Mutations in a minibinder designed against acylphosphatase

The target was a eukaryotic acylphosphatase: MPKLVSCDFEVFGKVQGVYFRKYTEKQATVLGLRGWCKNKSTGSVIGKIEGDETRVHQMMDWLKTTGSPKSNIVKAIFSEPKAIQDFSTRNFTIRR

The starting binder had 79 residues: RLEREIRELKRRMASYLRRAAREDPRLEEFARRALSLGSAREAEESLDRAVPLLVHFSDEAWREADEIYDRIQELAERE

Predicted structure:
């Protein structure tokens, strides 16, 4: 039985104005994850990822180490991944 | 009103891509096609194919592309 988890994130650094949100959407989609991300007025990118526990951890690693080509990630903060019964979202979206 | 806003977006996108094409000629095709796109969603698809060609461009060029993307998304939600 696959374990579905949910995790909130915030990524700090040079992450706005560098197409970070679109690359996040593409990576989440490749990993089969749902959720959302948006630019925070303070300069960070926040969001939520939901899906298979292994794939969520892979996405967390990507958010910590990779990002978009022009991004520079200073740090990433994650909530403790928690088990969920059902997805709260239909797909991965960019919010404004 | 929405049609006018989409037309203005296409002009902004074309202007941006023409300037970028001076640095990378592969962007010339994207610049020429920008004005003939039929919707904000088509503009999104086109810009997304062009963006990987910008990998070596300046920070300002990437910021402008991201701003155009935000405008595209705003209009796509209204379509």
């Amino acid at each position: 039985m696959p374990k579905l988890v949910s995790c909130d994130f915030e990524v700090f650094g040079k992450v706005q104005g560098v197409y970070f949100r679109k690359y996040t959407e593409k990576q989440a989609t490749v990993l089969g994850l749902r959720g959302w991300c948006k630019n925070k007025s303070t300069g960070s990118v926040i969001g939520k990822i939901e899906g298979d526990e292994t794939r969520v951890h892979q996405m967390m690693d990507w958010l910590k180490t990779t990002g978009s080509p022009k991004s520079n990630i200073v740090k990433a903060i994650f909530s403790e991944p928690k088990a969920i019964q059902d997805f709260s979202t239909r797909n991965f979206t960019i919010r404004r | 009103r929405l049609e006018r806003e989409i037309r203005e977006l296409k002009r902004r996108m074309a202007s941006y891509l023409r300037r970028a094409a001076r640095e990378d000629p592969r962007l010339e095709e994207f610049a020429r096609r920008a004005l003939s796109l039929g919707s904000a969603r088509e503009a999104e698809e086109s810009l997304d194919r062009a963006v990987p060609l910008l990998v070596h461009f300046s920070d300002e060029a990437w910021r402008e592309a991201d701003e155009i993307y935000d405008r595209i998304q705003e209009l796509a939600e209204r379509e």

The site centred on a target loop, Gly17 to Tyr19, and the following helix, which carried Arg21 and Lys22. Around it lay the target's Lys14, Pro69, Lys70, Ile94 and Arg96. The binder faced this largely basic surface with its third and fourth helices.

Structures and outcomes alike were computed, not measured, with each effect read from how a prediction model rated one interface against another. Every variant was made from, and compared with, the best design so far, called the template.

1. Glu44 to Tyr, in the binder's third helix, came out far behind in the prediction. The glutamate had formed a salt bridge with the target's Lys22, which a neutral ring could not replace. That loss may explain why the variant could not be placed reliably on the target.

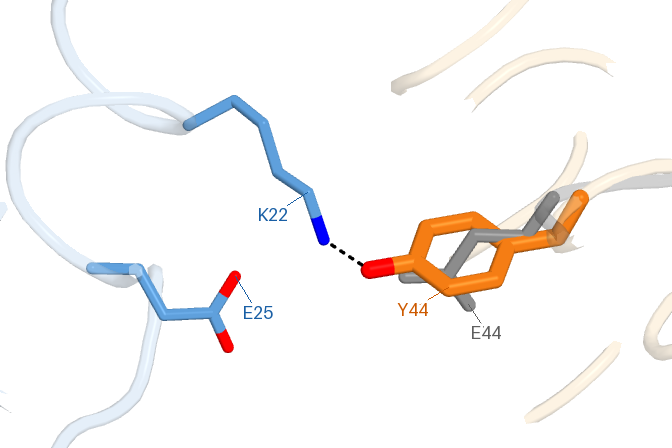
Glu44 to Tyr is shown with the old side chain in gray, the new one in orange, and target Lys22 and Glu25 in blue. The close-ups each come from a single predicted structure, whose polar contacts are dashed; the text goes by what most predictions agree on, which may be fewer bonds.

2. Arg63 to Lys, in the fourth helix, left predicted affinity about the same, and the template stayed. Both residues made a backbone-to-backbone hydrogen bond with the target's Gly17, a contact that did not involve the side chain.

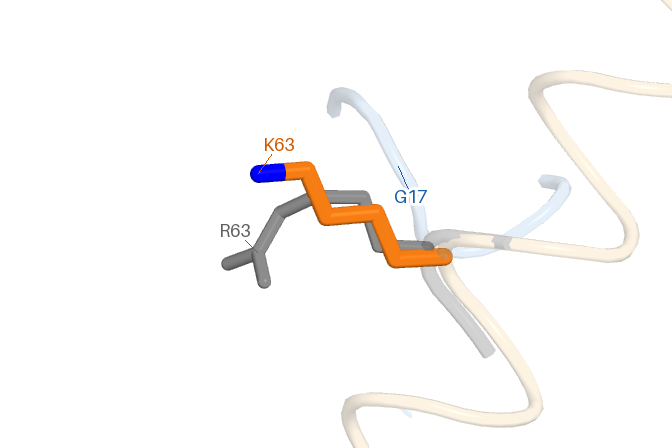
Arg63 to Lys is shown beside target Gly17.

3. With Glu28 to Ala, in the second helix, predicted affinity was far lower. The glutamate had no consistent contact with the target, yet the variant's placement became uncertain. The contacts did not explain this result.

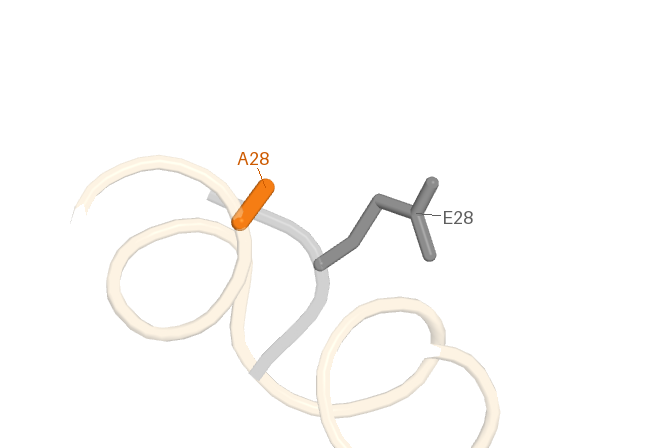
The Glu28 to Ala variant is laid onto the template's pose, with no target residue near enough to draw.

4. Asp70 to Gln, in the fourth helix, fell far behind in the prediction. The aspartate had paired with the target's Arg21, and the variant had no dependable binding arrangement. Glutamine kept the polarity but not the charge, suggesting that the salt bridge mattered.

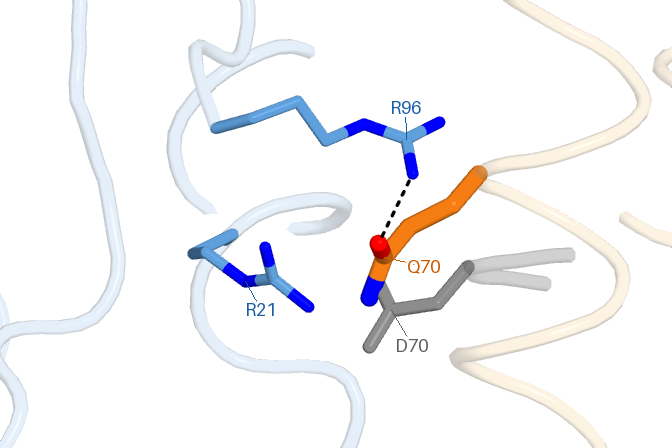
Asp70 to Gln appears with target Arg21 and Arg96.

5. Trp62 to Tyr, also in the fourth helix, sharply lowered predicted affinity. The tryptophan had rested against the target's Val18, Tyr19, Pro69 and Lys70, spanning two loops. The variant's position was unresolved, perhaps because a smaller ring could not cover that surface.

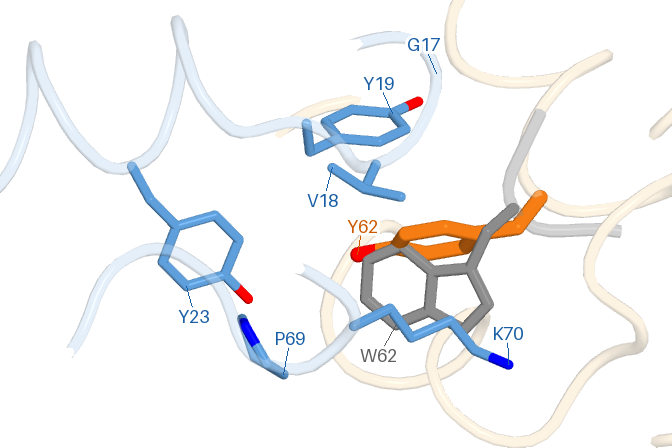
Trp62 to Tyr is drawn among target Gly17, Val18, Tyr19, Tyr23, Pro69 and Lys70.

6. Leu37 to Ser, in a binder loop, came out behind in the prediction. The leucine had made no lasting target contact, and the variant could not be docked with confidence. Losing a hydrophobic side chain may have loosened the binder's own fold.

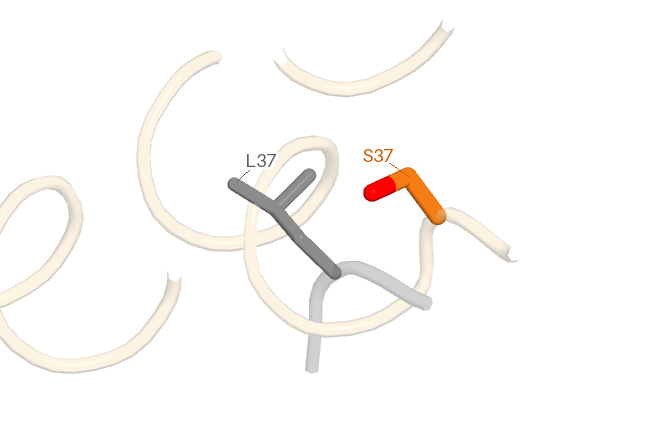
Leu37 to Ser is shown with no target residue nearby.

7. For Asp48 to Trp, in the third helix, predicted affinity was much lower. The aspartate had hydrogen-bonded to the target's Tyr19 and lain against its Lys22 in a salt bridge. No trustworthy complex emerged, and either added bulk or lost charge could have been responsible.

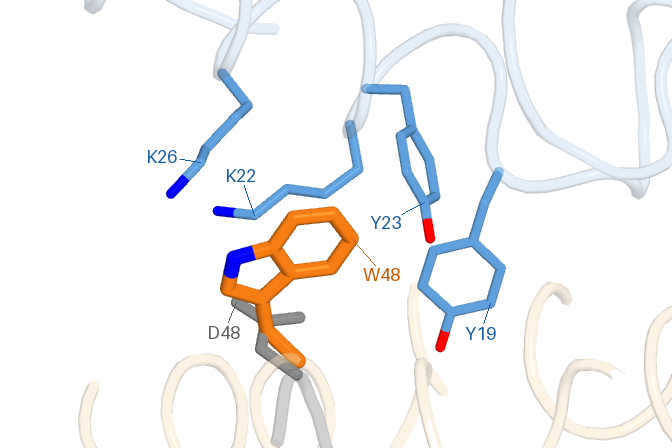
Asp48 to Trp appears with target Tyr19, Lys22, Tyr23 and Lys26.

8. Asp48 to Gln also finished far behind in the prediction. Glutamine was much smaller than tryptophan and could still form hydrogen bonds, yet the placement was again uncertain. Together, the two variants suggested a need for a short, negative side chain beside the target's Tyr19 and Lys22.

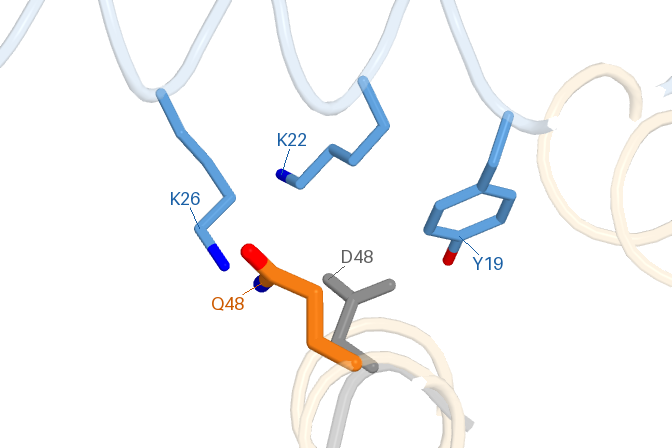
Asp48 to Gln appears with target Tyr19, Lys22 and Lys26.

9. Ala34 to Val, in the second helix, lowered predicted affinity. The alanine had no regular partner on the target, and the variant lacked a clear binding position. Valine's branched side chain, less suited to helices, may have disturbed the binder itself.

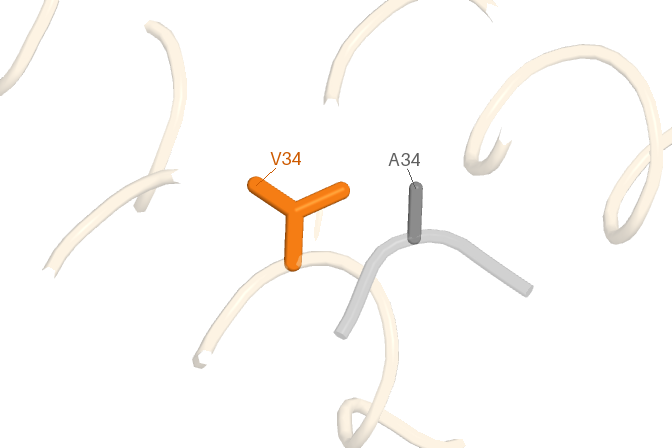
Ala34 to Val is shown with no target residue in range.

10. Val51 to Trp, in the third helix, trailed the template by a wide margin in the prediction. The valine had sat against the target's Tyr19. The much larger tryptophan probably did not fit there, and the variant could not be positioned reliably.

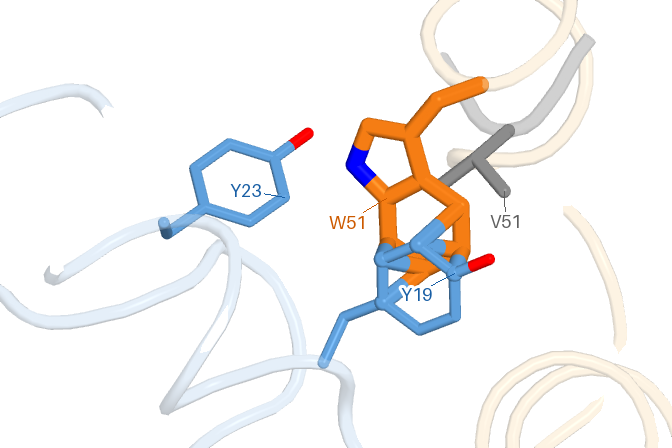
Val51 to Trp is drawn with target Tyr19 and Tyr23.

11. Ala65 to Leu, in the fourth helix, came out behind in the prediction. Leucine pressed against the target's Tyr19, which alanine had only grazed, and binder Tyr69 gained a hydrogen bond to target Lys22. However, the binder lost hydrogen bonds from Asp48 to target Tyr19 and from Asp66 to target Gly17, and its Trp62 left target Pro69. The added bulk seemed to cost more than it brought.

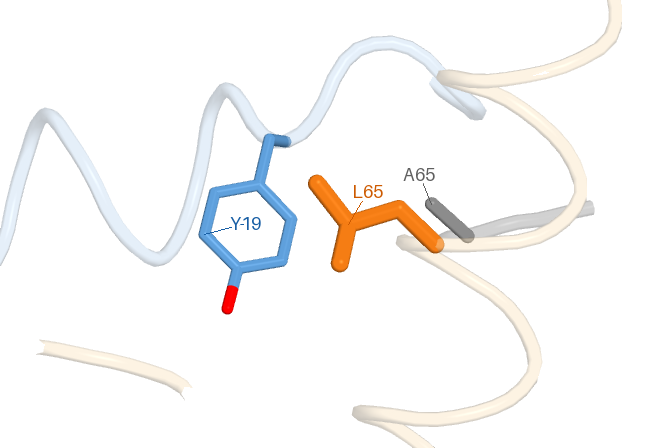
Ala65 to Leu is shown beside target Tyr19.

12. With Asp70 to Ile, predicted affinity was lower. Isoleucine could not keep the salt bridge to the target's Arg21, and the complex became uncertain. The setback was smaller than with glutamine, but both pointed to a role for the negative charge.

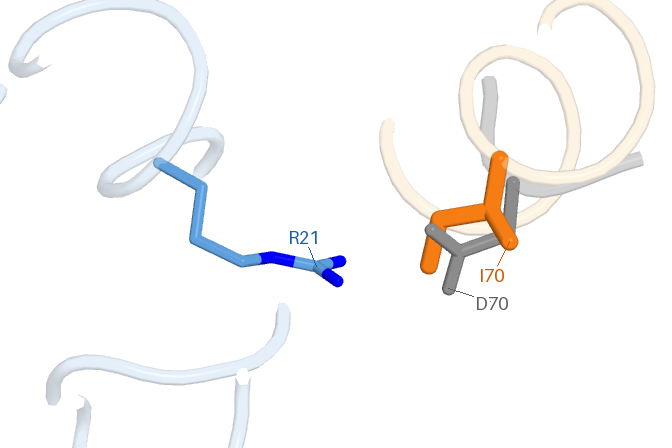
Asp70 to Ile is shown beside target Arg21.

13. Tyr69 to Glu, in the fourth helix, came out ahead in the prediction and replaced the starting design as the template. The tyrosine had touched the target's Tyr19, Lys22 and Ile94. Glutamate kept the first two contacts and added a salt bridge to that lysine. Binder Gln73 took over the contact with target Ile94, and binder Asp70 gained a salt bridge and a backbone hydrogen bond with target Arg96, although binder Trp62 lost target Pro69. The benefit may have come from this wider adjustment as well as from the charge.

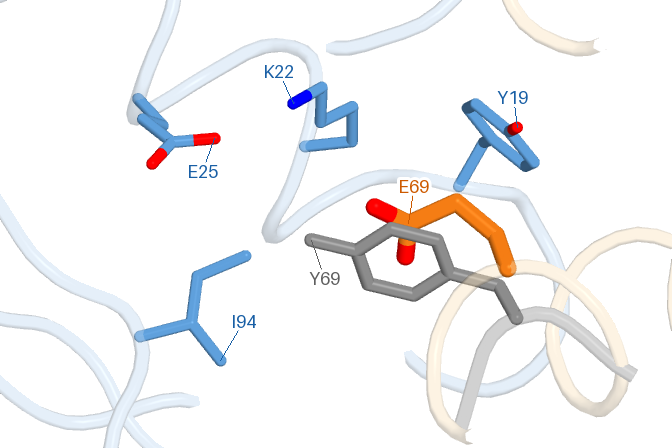
Tyr69 to Glu appears with target Tyr19, Lys22, Glu25 and Ile94.

14. Glu45 to Arg, in the third helix, raised predicted affinity and was carried forward. Neither residue consistently reached the target, so the effect was presumably indirect. Elsewhere in the binder, Trp62 regained target Pro69 and Glu74 formed a salt bridge with target Arg96, while Asp66 lost its hydrogen bond to target Gly17.

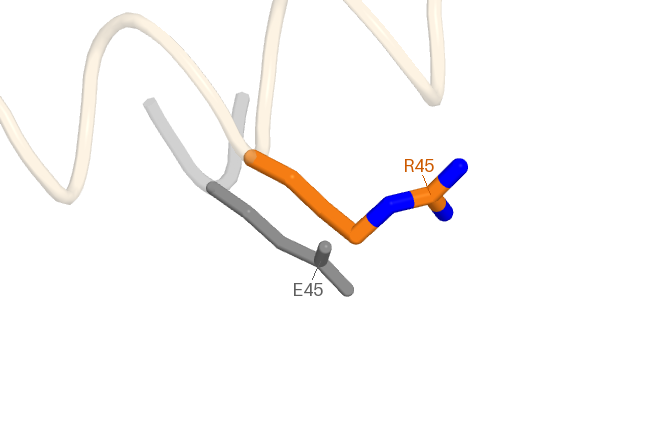
Glu45 to Arg is shown with no target residue nearby.

15. With Glu69 to Leu, predicted affinity was higher, and the variant became the template. Like the glutamate, leucine lay against the target's Tyr19 and Lys22. Binder Asp66 recovered its bond to target Gly17, and the binder's Glu77 replaced its Asp70 and Glu74 in pairing with target Arg96. Charge at position 69 thus appeared dispensable. Both replacements were smaller than the original tyrosine, and leucine may have better matched the target's aromatic ring and the carbon chain of its lysine.

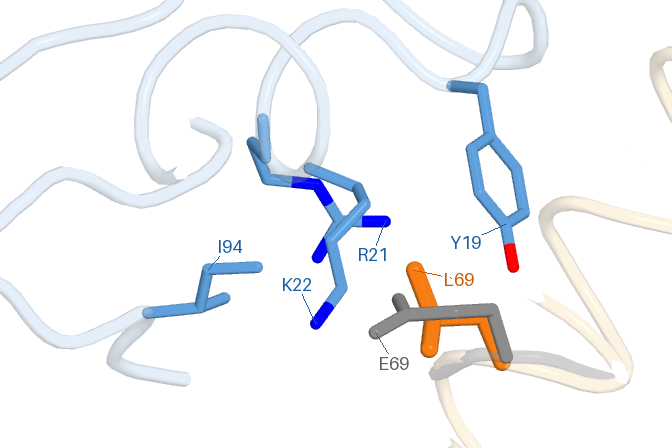
Glu69 to Leu appears with target Tyr19, Arg21, Lys22 and Ile94.

16. Gln73 to Gly, in the fourth helix, dropped far behind in the prediction and was not kept. Glutamine had leaned on the target's Ile94, whereas glycine only brushed its Arg96. Binder Leu47 also lost contact with target Tyr19. The lost packing, and glycine's tendency to weaken helices, probably outweighed a new salt bridge from binder Asp70 to target Arg96 and the separation of like charges on binder Glu44 and target Glu25.

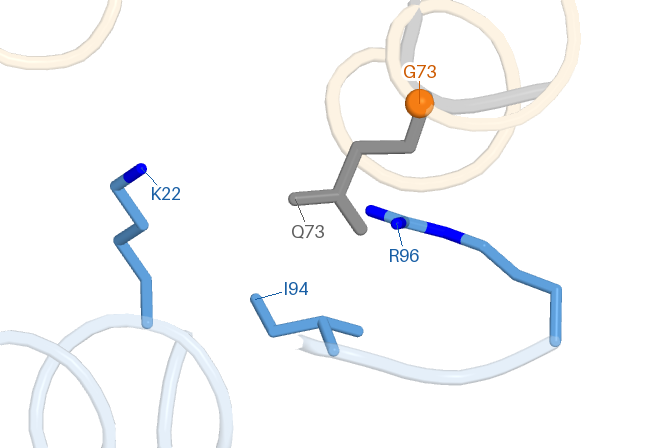
Gln73 to Gly is drawn with target Lys22, Ile94 and Arg96.

17. Ala20 to Leu, in the binder's first helix, came out ahead in the prediction and was kept. Neither side chain had a persistent target contact, so the contacts offered no explanation. Better packing within the binder was one possibility.

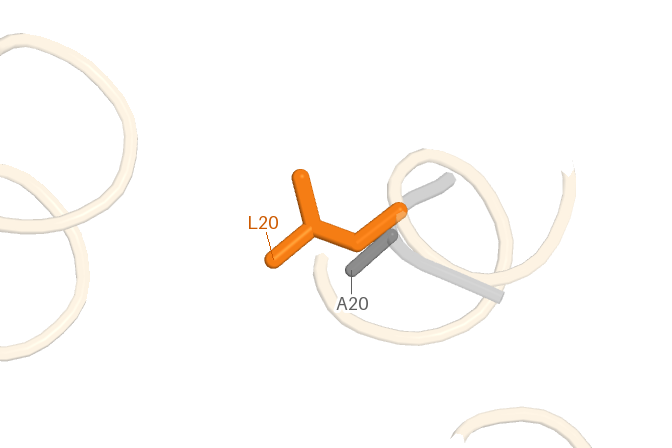
Ala20 to Leu is shown with no target residue in range.

This last variant was the best design overall: RLEREIRELKRRMASYLRRLAREDPRLEEFARRALSLGSAREAERSLDRAVPLLVHFSDEAWREADEILDRIQELAERE

It carried Ala20 to Leu, Glu45 to Arg and Tyr69 to Leu, the last reached by way of glutamate. Its predicted affinity was far higher than at the start, and its interface was modelled with confidence.

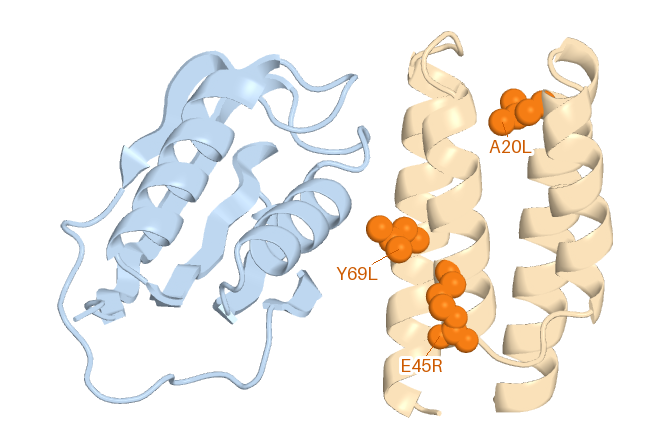
The final complex is shown with the target in pale blue, the binder in pale orange, and the side chains that differ from the start as orange spheres.

Overall, the predictions favored hydrophobic packing around the target's Tyr19, supplied by the binder's Leu47, Val51, Trp62, Ala65 and Leu69. Size appeared to matter, with a broad ring preferred at binder position 62, small side chains at 51 and 65, and a medium aliphatic one at 69. Binder Gln73 extended the packing to target Ile94, while backbone hydrogen bonds joined binder Phe57 and Arg63 to target Lys70 and Gly17.

Around that centre, the predictions favored acidic side chains facing the target's basic ones. In the final binder, Glu44 and Asp48 met target Lys22, Asp66 and Asp70 met target Arg21, Asp70 and Glu74 met target Arg96, and Asp59 met target Lys14. Of these binder positions, only 44, 48 and 70 were tested, and every neutral replacement lowered predicted affinity. The predictions also argued against crowding the target's Tyr19, shrinking binder Trp62 or putting glycine at position 73, and against assuming that a mutation away from the interface would be harmless.